# Design review of a minibinder against an Anaerovibrio resolvase

The starting design is a helical minibinder of 93 residues that lies against its target, a resolvase (RNase H domain protein) from Anaerovibrio sp. JC8, mainly through its second helix. The structures and binding outcomes described here are all computed predictions, with no measurement behind them.

Target sequence: MIGKTILSVDPGRDKCGVAALNIDGTVLYQRVVETAAMPGKISRLKREYEADILVIGNGTTSSEAQEHIKGECPELQIVEMDEYFTTQLARREYWKVKPPRGWRKLLPTSMQEPPEPVDDFVAVILARRYLEEHSKK

Starting design: SFLRVLLRLAYKFKKFYEKAEKIFREKGKDDIFNEIFRKTFSKFLDELDENDFDDEDMFIAFGNSFKRLKKRAKEKGLDVEDLEEVYDEVLNQ

Co-folded model of the target and the binder:
């Protein structure tokens, strides 16, 4: 349990953000996956990292995603987390990791749209919020 | 040159953004405005990247970007008059 990985999901209709973090906050897995493939991916990550906890955002598609995850991995403890402000934070983090190229570097990133979905960055943010709220032990 | 016109137009976009975003934030609609603005500005940049625009074409693309922003704002229920006031202020600079 201690020193184990937690899983996280930013649910979506077509695509989901999926992450796995060590309890110390290190990101071990971070990908955008198709929603239909998400439960199988969660099953593989749970097995690979021996995860017991899955953090999930509370968006529109969250209940459906949770039912599918429970069907695939009934032993996972699912914890809902508020998605407050996560998309804005995810965009900021995206640009830190993948800055604009060429002459776009001269322009404010706050005015630019990331060329890729940021759902996987949202998943990381949700996991870190969970760890921060539960780190006072 | 391309960079000089780009930076001049980007400065106008930035001034427009700062003034308009403040108005919509005071109305609790900054998230919607930020979304449509980023899409509009990024489309403008894509157009510059995809075409061999001269200076006049770049100014035309700037004007068309504002028309696109107004259309998106109307579709999202934002007050277009607020956008037009800010745009007129920016044009006078």
């Amino acid at each position: 349990m201690i020193g184990k990985t937690i899983l996280s999901v930013d649910p979506g209709r077509d695509k989901c953000g999926v992450a796995a973090l060590n309890i110390d906050g290190t990101v071990l897995y971070q990908r955008v996956v198709e929603t239909a493939a998400m439960p199988g991916k969660i099953s593989r990550l749970k097995r690979e990292y021996e995860a017991d906890i899955l953090v999930i955002g509370n968006g529109t598609t969250s209940s459906e995603a949770q039912e599918h995850i429970k069907g695939e991995c009934p032993e996972l403890q699912i914890v809902e987390m508020d998605e407050y402000f996560t998309t804005q934070l995810a965009r900021r983090e995206y640009w830190k990791v993948k800055p604009p190229r060429g002459w776009r570097k001269l322009l404010p990133t706050s005015m630019q749209e990331p060329p890729e979905p940021v759902d996987d960055f949202v998943a990381v943010i949700l996991a870190r919020r969970y760890l921060e709220e539960h780190s006072k032990k | 040159s391309f960079l000089r016109v780009l930076l001049r137009l980007a400065y106008k976009f930035k001034k427009f953004y700062e003034k308009a975003e403040k108005i919509f934030r005071e109305k609790g609609k900054d998230d919607i405005f930020n979304e449509i603005f980023r899409k509009t500005f990024s489309k403008f940049l894509d157009e510059l990247d995809e075409n061999d625009f001269d200076d006049e074409d770049m100014f035309i693309a700037f004007g068309n970007s504002f028309k696109r922003l107004k259309k998106r704002a109307k579709e999202k229920g934002l007050d277009v008059e607020d956008l037009e006031e800010v745009y007129d202020e920016v044009l006078n600079q």

On the binder's second helix, Phe37, Phe41, Leu45 and Leu48 form a nonpolar stripe that covers the target's Met111, Leu107 and Trp103, with Phe41 and Leu45 also reaching its Gln112. From the first helix, Phe2 and Leu6 rest on the target's Trp103, and Lys14 on its Met111.

Polar residues flank this stripe. The binder's Arg38 forms a salt bridge with the target's Glu113, close to the like charge of the target's Arg91, and Ser42 hydrogen bonds to the backbone of that same glutamate. The binder's Asp46 and Asp49 both pair with the target's Arg104.

1. Changing the binder's Arg38 to Trp and Phe41 to Tyr is predicted to greatly diminish binding relative to the starting design. The variant has no reliable placement on the target, so its new contacts are unknown. Tryptophan cannot replace the salt bridge to the target's Glu113, and tyrosine brings a hydroxyl to a ring that lay against the target's Leu107, Met111 and Gln112. Either could be costly, and neither is kept.

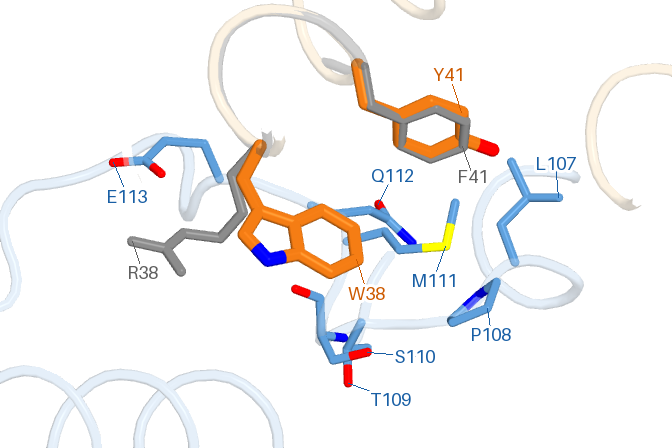
Arg38 to Trp and Phe41 to Tyr, overlaid on the earlier design's pose near the target's Leu107, Met111, Gln112 and Glu113, with old side chains gray, new ones orange and target residues blue. These views use one predicted model apiece and draw its polar contacts as dashes; only those that persist from model to model count as bonds in the text.

2. Here the binder's Lys14 to Ile, Phe37 to Gly and Leu45 to Ile together lower predicted binding sharply. The model cannot settle on a complex. Glycine removes the ring that covered the target's Met111 and favors a helix poorly, while isoleucine, branched near the backbone, may fit less well than leucine among the target's Trp103, Leu107 and Gln112. The loss cannot be assigned to one change, and the starting design stands.

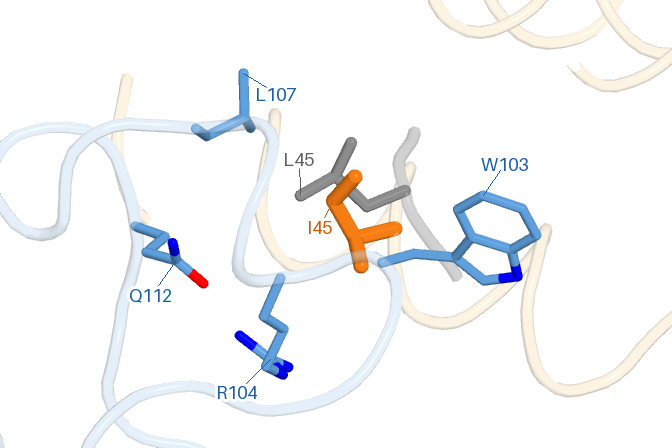
Leu45 to Ile, with the target's Trp103, Arg104, Leu107 and Gln112.

3. The variant with the binder's Phe37 to Met is expected to lose much of its affinity and is set aside. This change alone leaves the binding position uncertain. Methionine is still nonpolar, so the fit against the target's Met111, or the binder's own packing beneath it, probably depends on the shape of a flat, rigid phenyl ring.

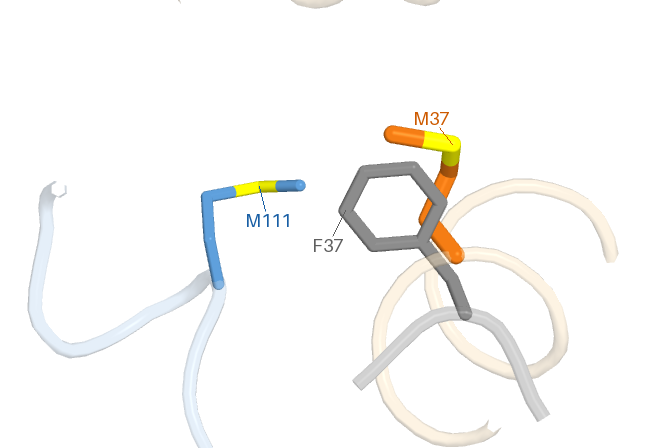
Phe37 to Met beside the target's Met111.

4. Against the starting design, changing the binder's Phe2 to Met, Phe37 to Trp and Leu45 to Gln gives far weaker predicted binding. No dependable complex emerges. The target's Trp103 loses an aromatic neighbor at position 2, the ring next to its Met111 grows, and a polar amide enters the nonpolar stripe. All are plausible causes, and all are dropped.

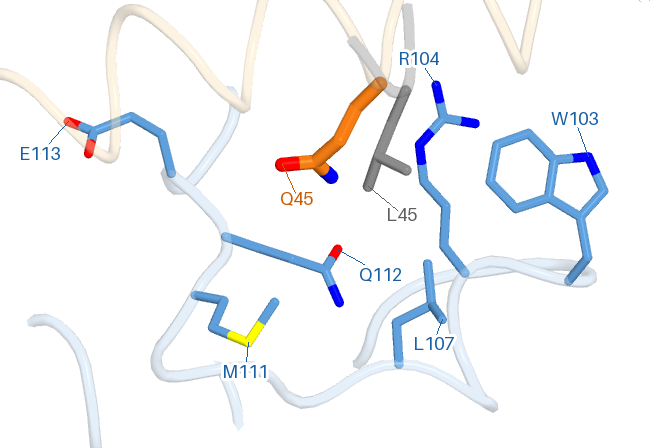
Leu45 to Gln, overlaid on the earlier design's pose among the target's Trp103, Arg104, Leu107 and Gln112.

5. Changing the binder's Ser42 to His lowers predicted binding steeply, and serine stays. The model no longer places the binder with any certainty. Serine's hydrogen bond to the backbone of the target's Glu113 requires a close approach, and the much larger histidine ring likely cannot make that bond in the same space.

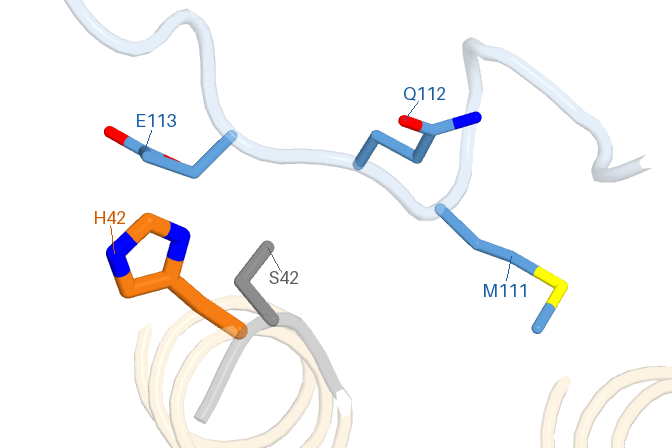
Ser42 to His near the target's Met111, Gln112 and Glu113.

6. The variant with the binder's Phe24 to Met is expected to gain affinity and becomes the best design so far. Neither side chain at this first-helix position has a lasting contact with the target, so the contacts do not explain the gain. A subtle adjustment within the binder is one possibility.

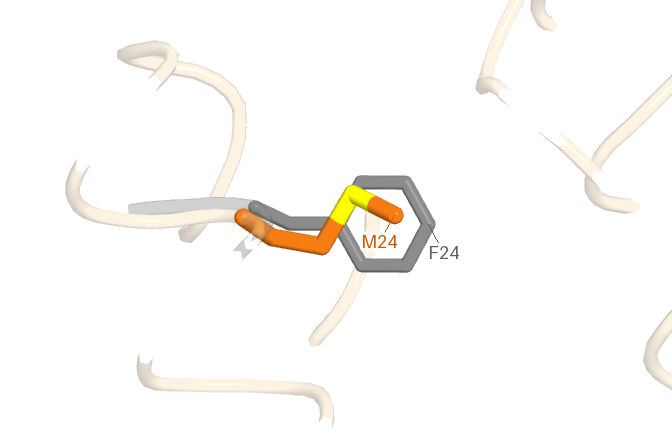
Phe24 to Met, with no target residue near enough to show.

7. Compared with the best design so far, the binder's Thr40 to Asn and Asp49 to Glu confer improved predicted binding, and both are carried forward. Position 40 stays out of contact. Glu49 keeps the salt bridge to the target's Arg104 but gives up the aspartate's contact with its Trp103, and the binder's unchanged Tyr17 now rests against the target's Met111. The longer acid may let the binder seat slightly differently, though neither change is tested alone.

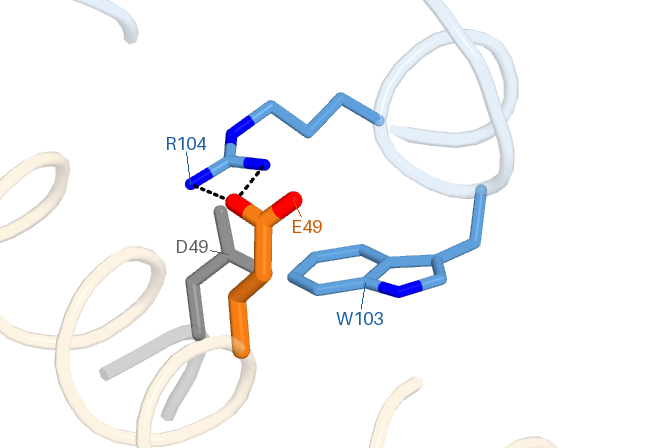
Asp49 to Glu, with the target's Trp103 and Arg104.

8. Here the binder's Arg8 to Glu, Glu21 to Gly and Asp88 to Tyr raise predicted binding, and the variant becomes the best design so far. Positions 8 and 21 are in the first helix and position 88 is in the fourth. None engages the target before or after, so the contacts offer no explanation and the credit belongs to the group.

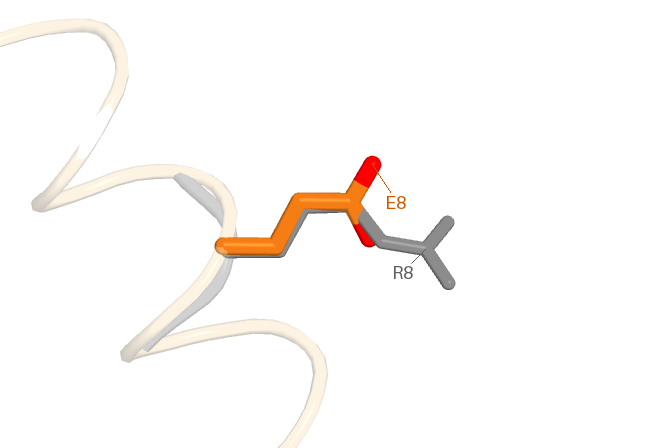
Arg8 to Glu, with no target residue in range.

9. The variant with the binder's Lys71 to Ala is expected to have about the same affinity as the best design so far and is not adopted. This third-helix position is off the interface, so trimming the charged side chain removes no interaction with the target.

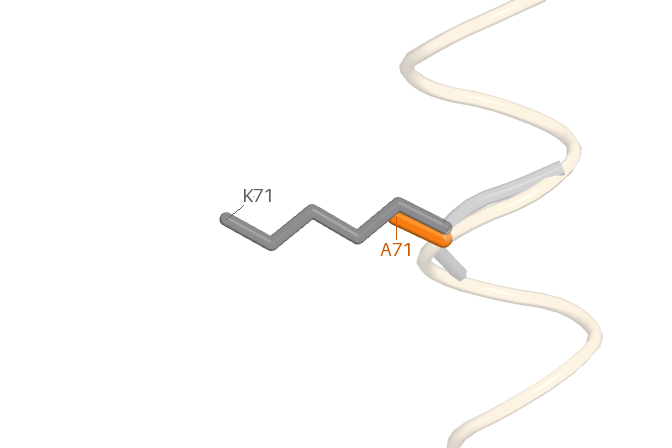
Lys71 to Ala, with no target residue close by.

10. Changing the binder's Asp57 to Glu along with Lys71 to Ala confers no clear change in predicted binding. Both sit in the third helix, out of contact with the target. Lengthening the acid appears to add nothing to the alanine of variant 9, and neither change is kept.

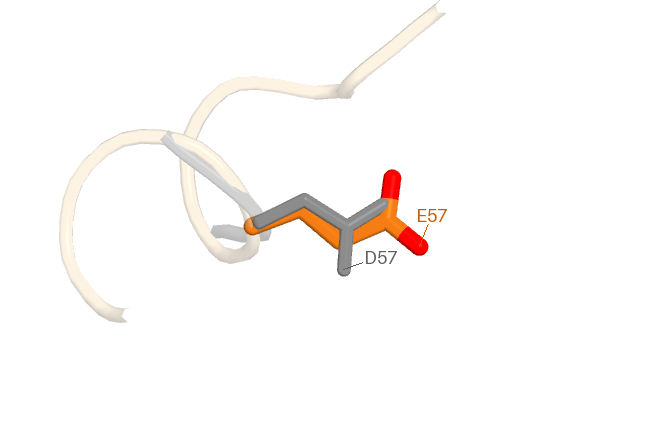
Asp57 to Glu, with no target residue near enough to draw.

11. Changing the binder's Arg38 to Trp, this time alone, lowers predicted binding drastically and is rejected. The binding position again becomes uncertain. Arginine lay along the target's Arg91, Met111, Gln112 and Glu113 and paired with the glutamate. Tryptophan removes the like charge near the target's Arg91, but that relief seems to matter far less than the lost salt bridge or the added bulk. This change could account for variant 1 by itself, which leaves Phe41 to Tyr unresolved.

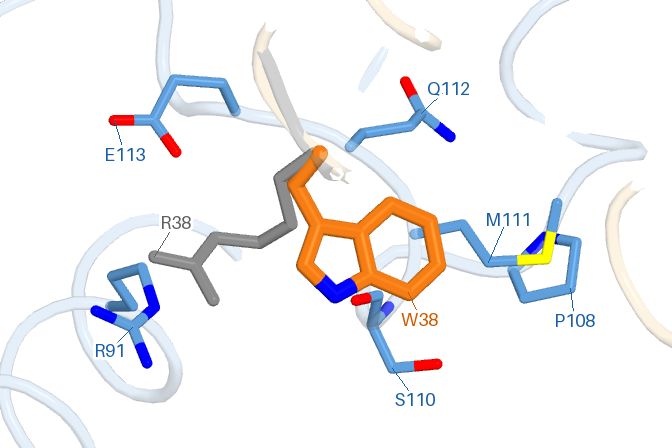
Arg38 to Trp, overlaid on the earlier design's pose near the target's Arg91, Met111, Gln112 and Glu113.

12. The variant with the binder's Lys71 to Ala, Lys76 to Glu and Glu84 to Asp is expected to roughly match the affinity of the best design so far, which stays in place. The changes make the third and fourth helices more negative, but none of these residues holds a contact with the target, which may be why the charge matters little.

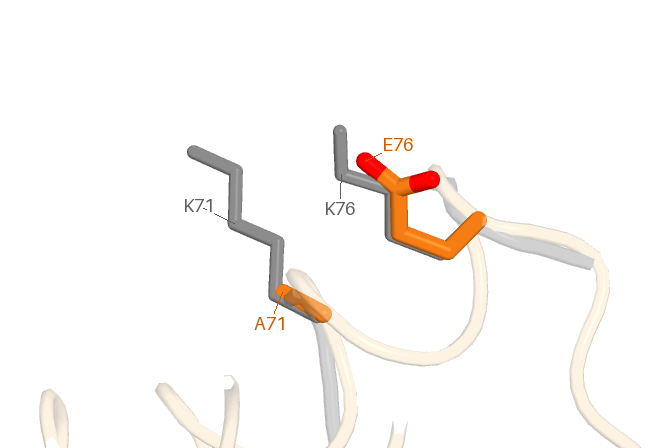
Lys71 to Ala and Lys76 to Glu, with no target residue in range.

13. Judged against the best design so far, the binder's Tyr11 to Arg, Ile23 to Val and Asn64 to Lys leave predicted binding essentially unchanged. These first- and third-helix positions form no stable contact with the target in either version. The added positive charges find no partner there, and the changes are not kept.

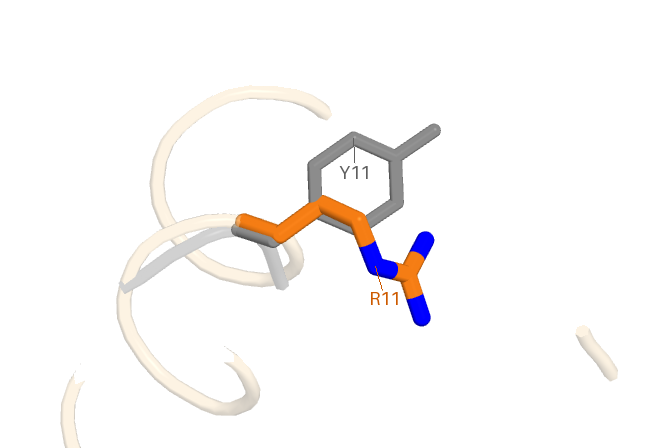
Tyr11 to Arg, with no target residue close enough to show.

14. Here the binder's Lys14 to Arg and Val86 to Ile keep predicted binding steady, so neither is adopted. Arginine lies against the target's Met111 as lysine did, plausibly because both offer a long aliphatic stem with a charged tip. Position 86, in the fourth helix, remains off the interface.

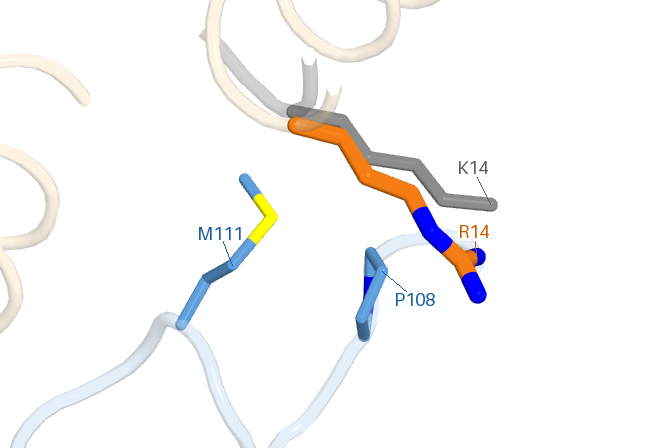
Lys14 to Arg beside the target's Pro108 and Met111.

15. The variant with the binder's Asp31 to Glu and Phe59 to Tyr is expected to hold about the same affinity, and the best design so far is retained. Both changes are conservative, in the second and third helices respectively, and neither position makes a sustained contact with the target.

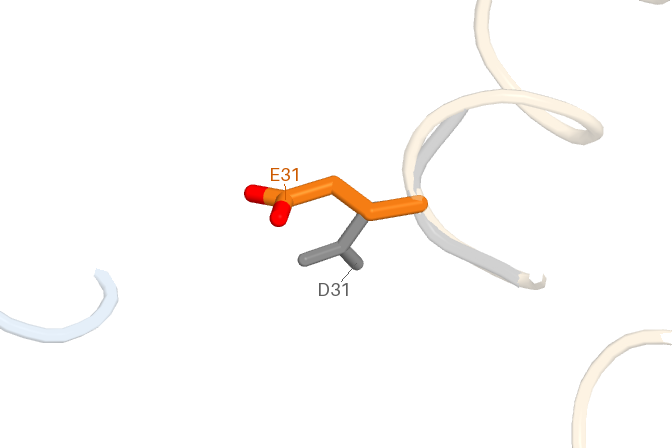
Asp31 to Glu, with no target residue nearby.

16. Relative to the best design so far, the binder's Phe2 to Met and Lys14 to Ile confer much weaker predicted binding and are discarded. Met2 only grazes the target's Trp103, where phenylalanine sat firmly. Ile14 keeps the contact with the target's Met111 and adds one with its Pro108. The lost aromatic packing is the more visible explanation, but isoleucine also removes a charge and may shift the fit, so either could be responsible.

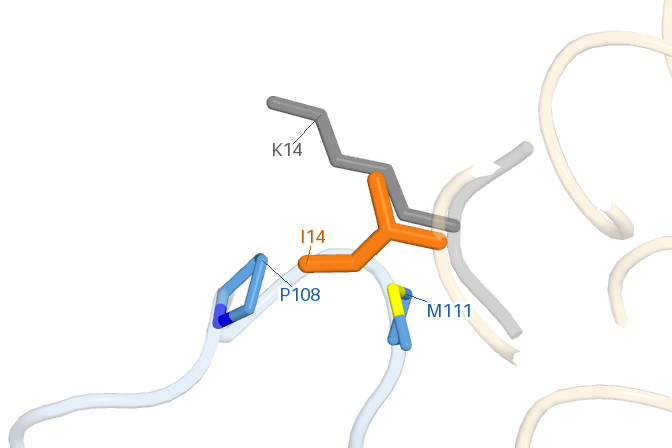
Lys14 to Ile beside the target's Pro108 and Met111.

17. Combining the binder's Lys14 to Arg with Phe59 to Tyr keeps predicted binding level, and neither is carried forward. Arg14 again preserves the contact with the target's Met111, while Tyr59 stays off the interface. This agrees with variants 14 and 15, and suggests that lysine and arginine serve about equally at position 14.

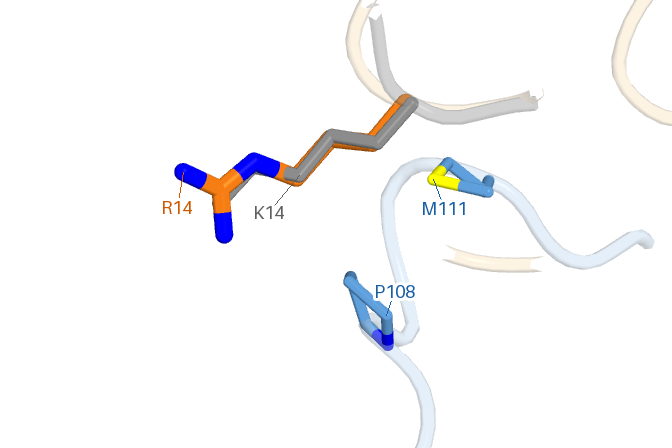
Lys14 to Arg, with the target's Pro108 and Met111.

18. The variant with the binder's Phe2 to Tyr, Phe13 to Tyr and Asp46 to Glu is expected to lose a great deal of affinity and is not kept. The model finds no trustworthy arrangement for it. Hydroxyls are added to a ring that rested on the target's Trp103 and to one that only brushed its Met111, and the acid paired with its Arg104 is lengthened. Each change looks mild, but together they may upset the interface or the binder's own packing.

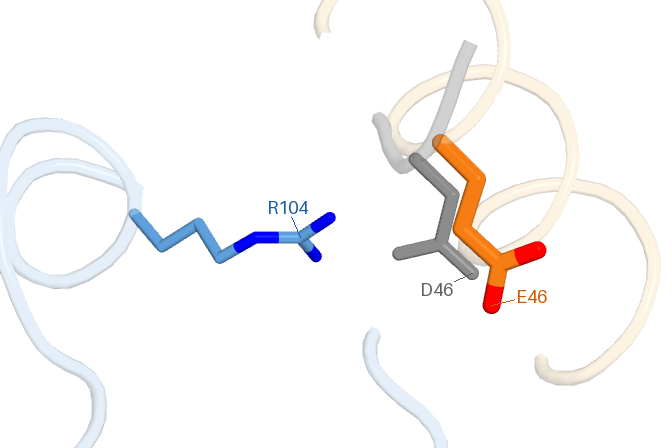
Asp46 to Glu next to the target's Arg104.

The best design overall is variant 8, which is predicted to bind far better than the start and has a confidently modelled interface. It carries Arg8 to Glu, Glu21 to Gly, Phe24 to Met, Thr40 to Asn, Asp49 to Glu and Asp88 to Tyr. Of these, only position 49 contacts the target.

Final design: SFLRVLLELAYKFKKFYEKAGKIMREKGKDDIFNEIFRKNFSKFLDELEENDFDDEDMFIAFGNSFKRLKKRAKEKGLDVEDLEEVYYEVLNQ

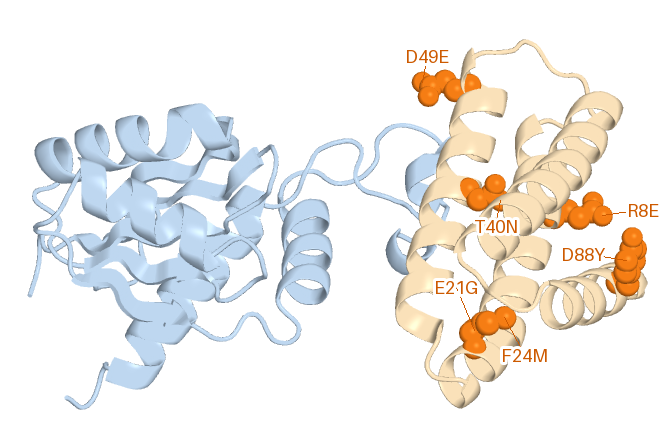
The whole final complex, with the target pale blue, the binder pale orange and the side chains that differ from the start as orange spheres.

For this target, the predictions favor a closely fitted nonpolar surface over its Trp103, Leu107 and Met111. The binder's Phe2, Leu6, Leu45 and Leu48 surround the tryptophan, Leu6, Phe41 and Leu45 cover the leucine, and Phe37, Phe41, Tyr17 and lysine or arginine at position 14 meet the methionine. At the edges, they favor acids at binder positions 46 and 49 for the target's Arg104 (aspartate and glutamate in the best design). Facing the target's Glu113, they favor arginine at 38 and a small hydrogen-bonding serine at 42, with Lys39 alongside.

The clearest changes to avoid are methionine at 37, tryptophan at 38 and histidine at 42, each enough alone for a large predicted loss. Replacing Phe2, Phe41, Leu45 or Asp46, or placing isoleucine at 14, also warrants caution, although those changes fare badly only as parts of combinations. The predictions favor preserving this central set of contacts and exploring the rim and the rest of the binder, where changes are tolerated and sometimes helpful.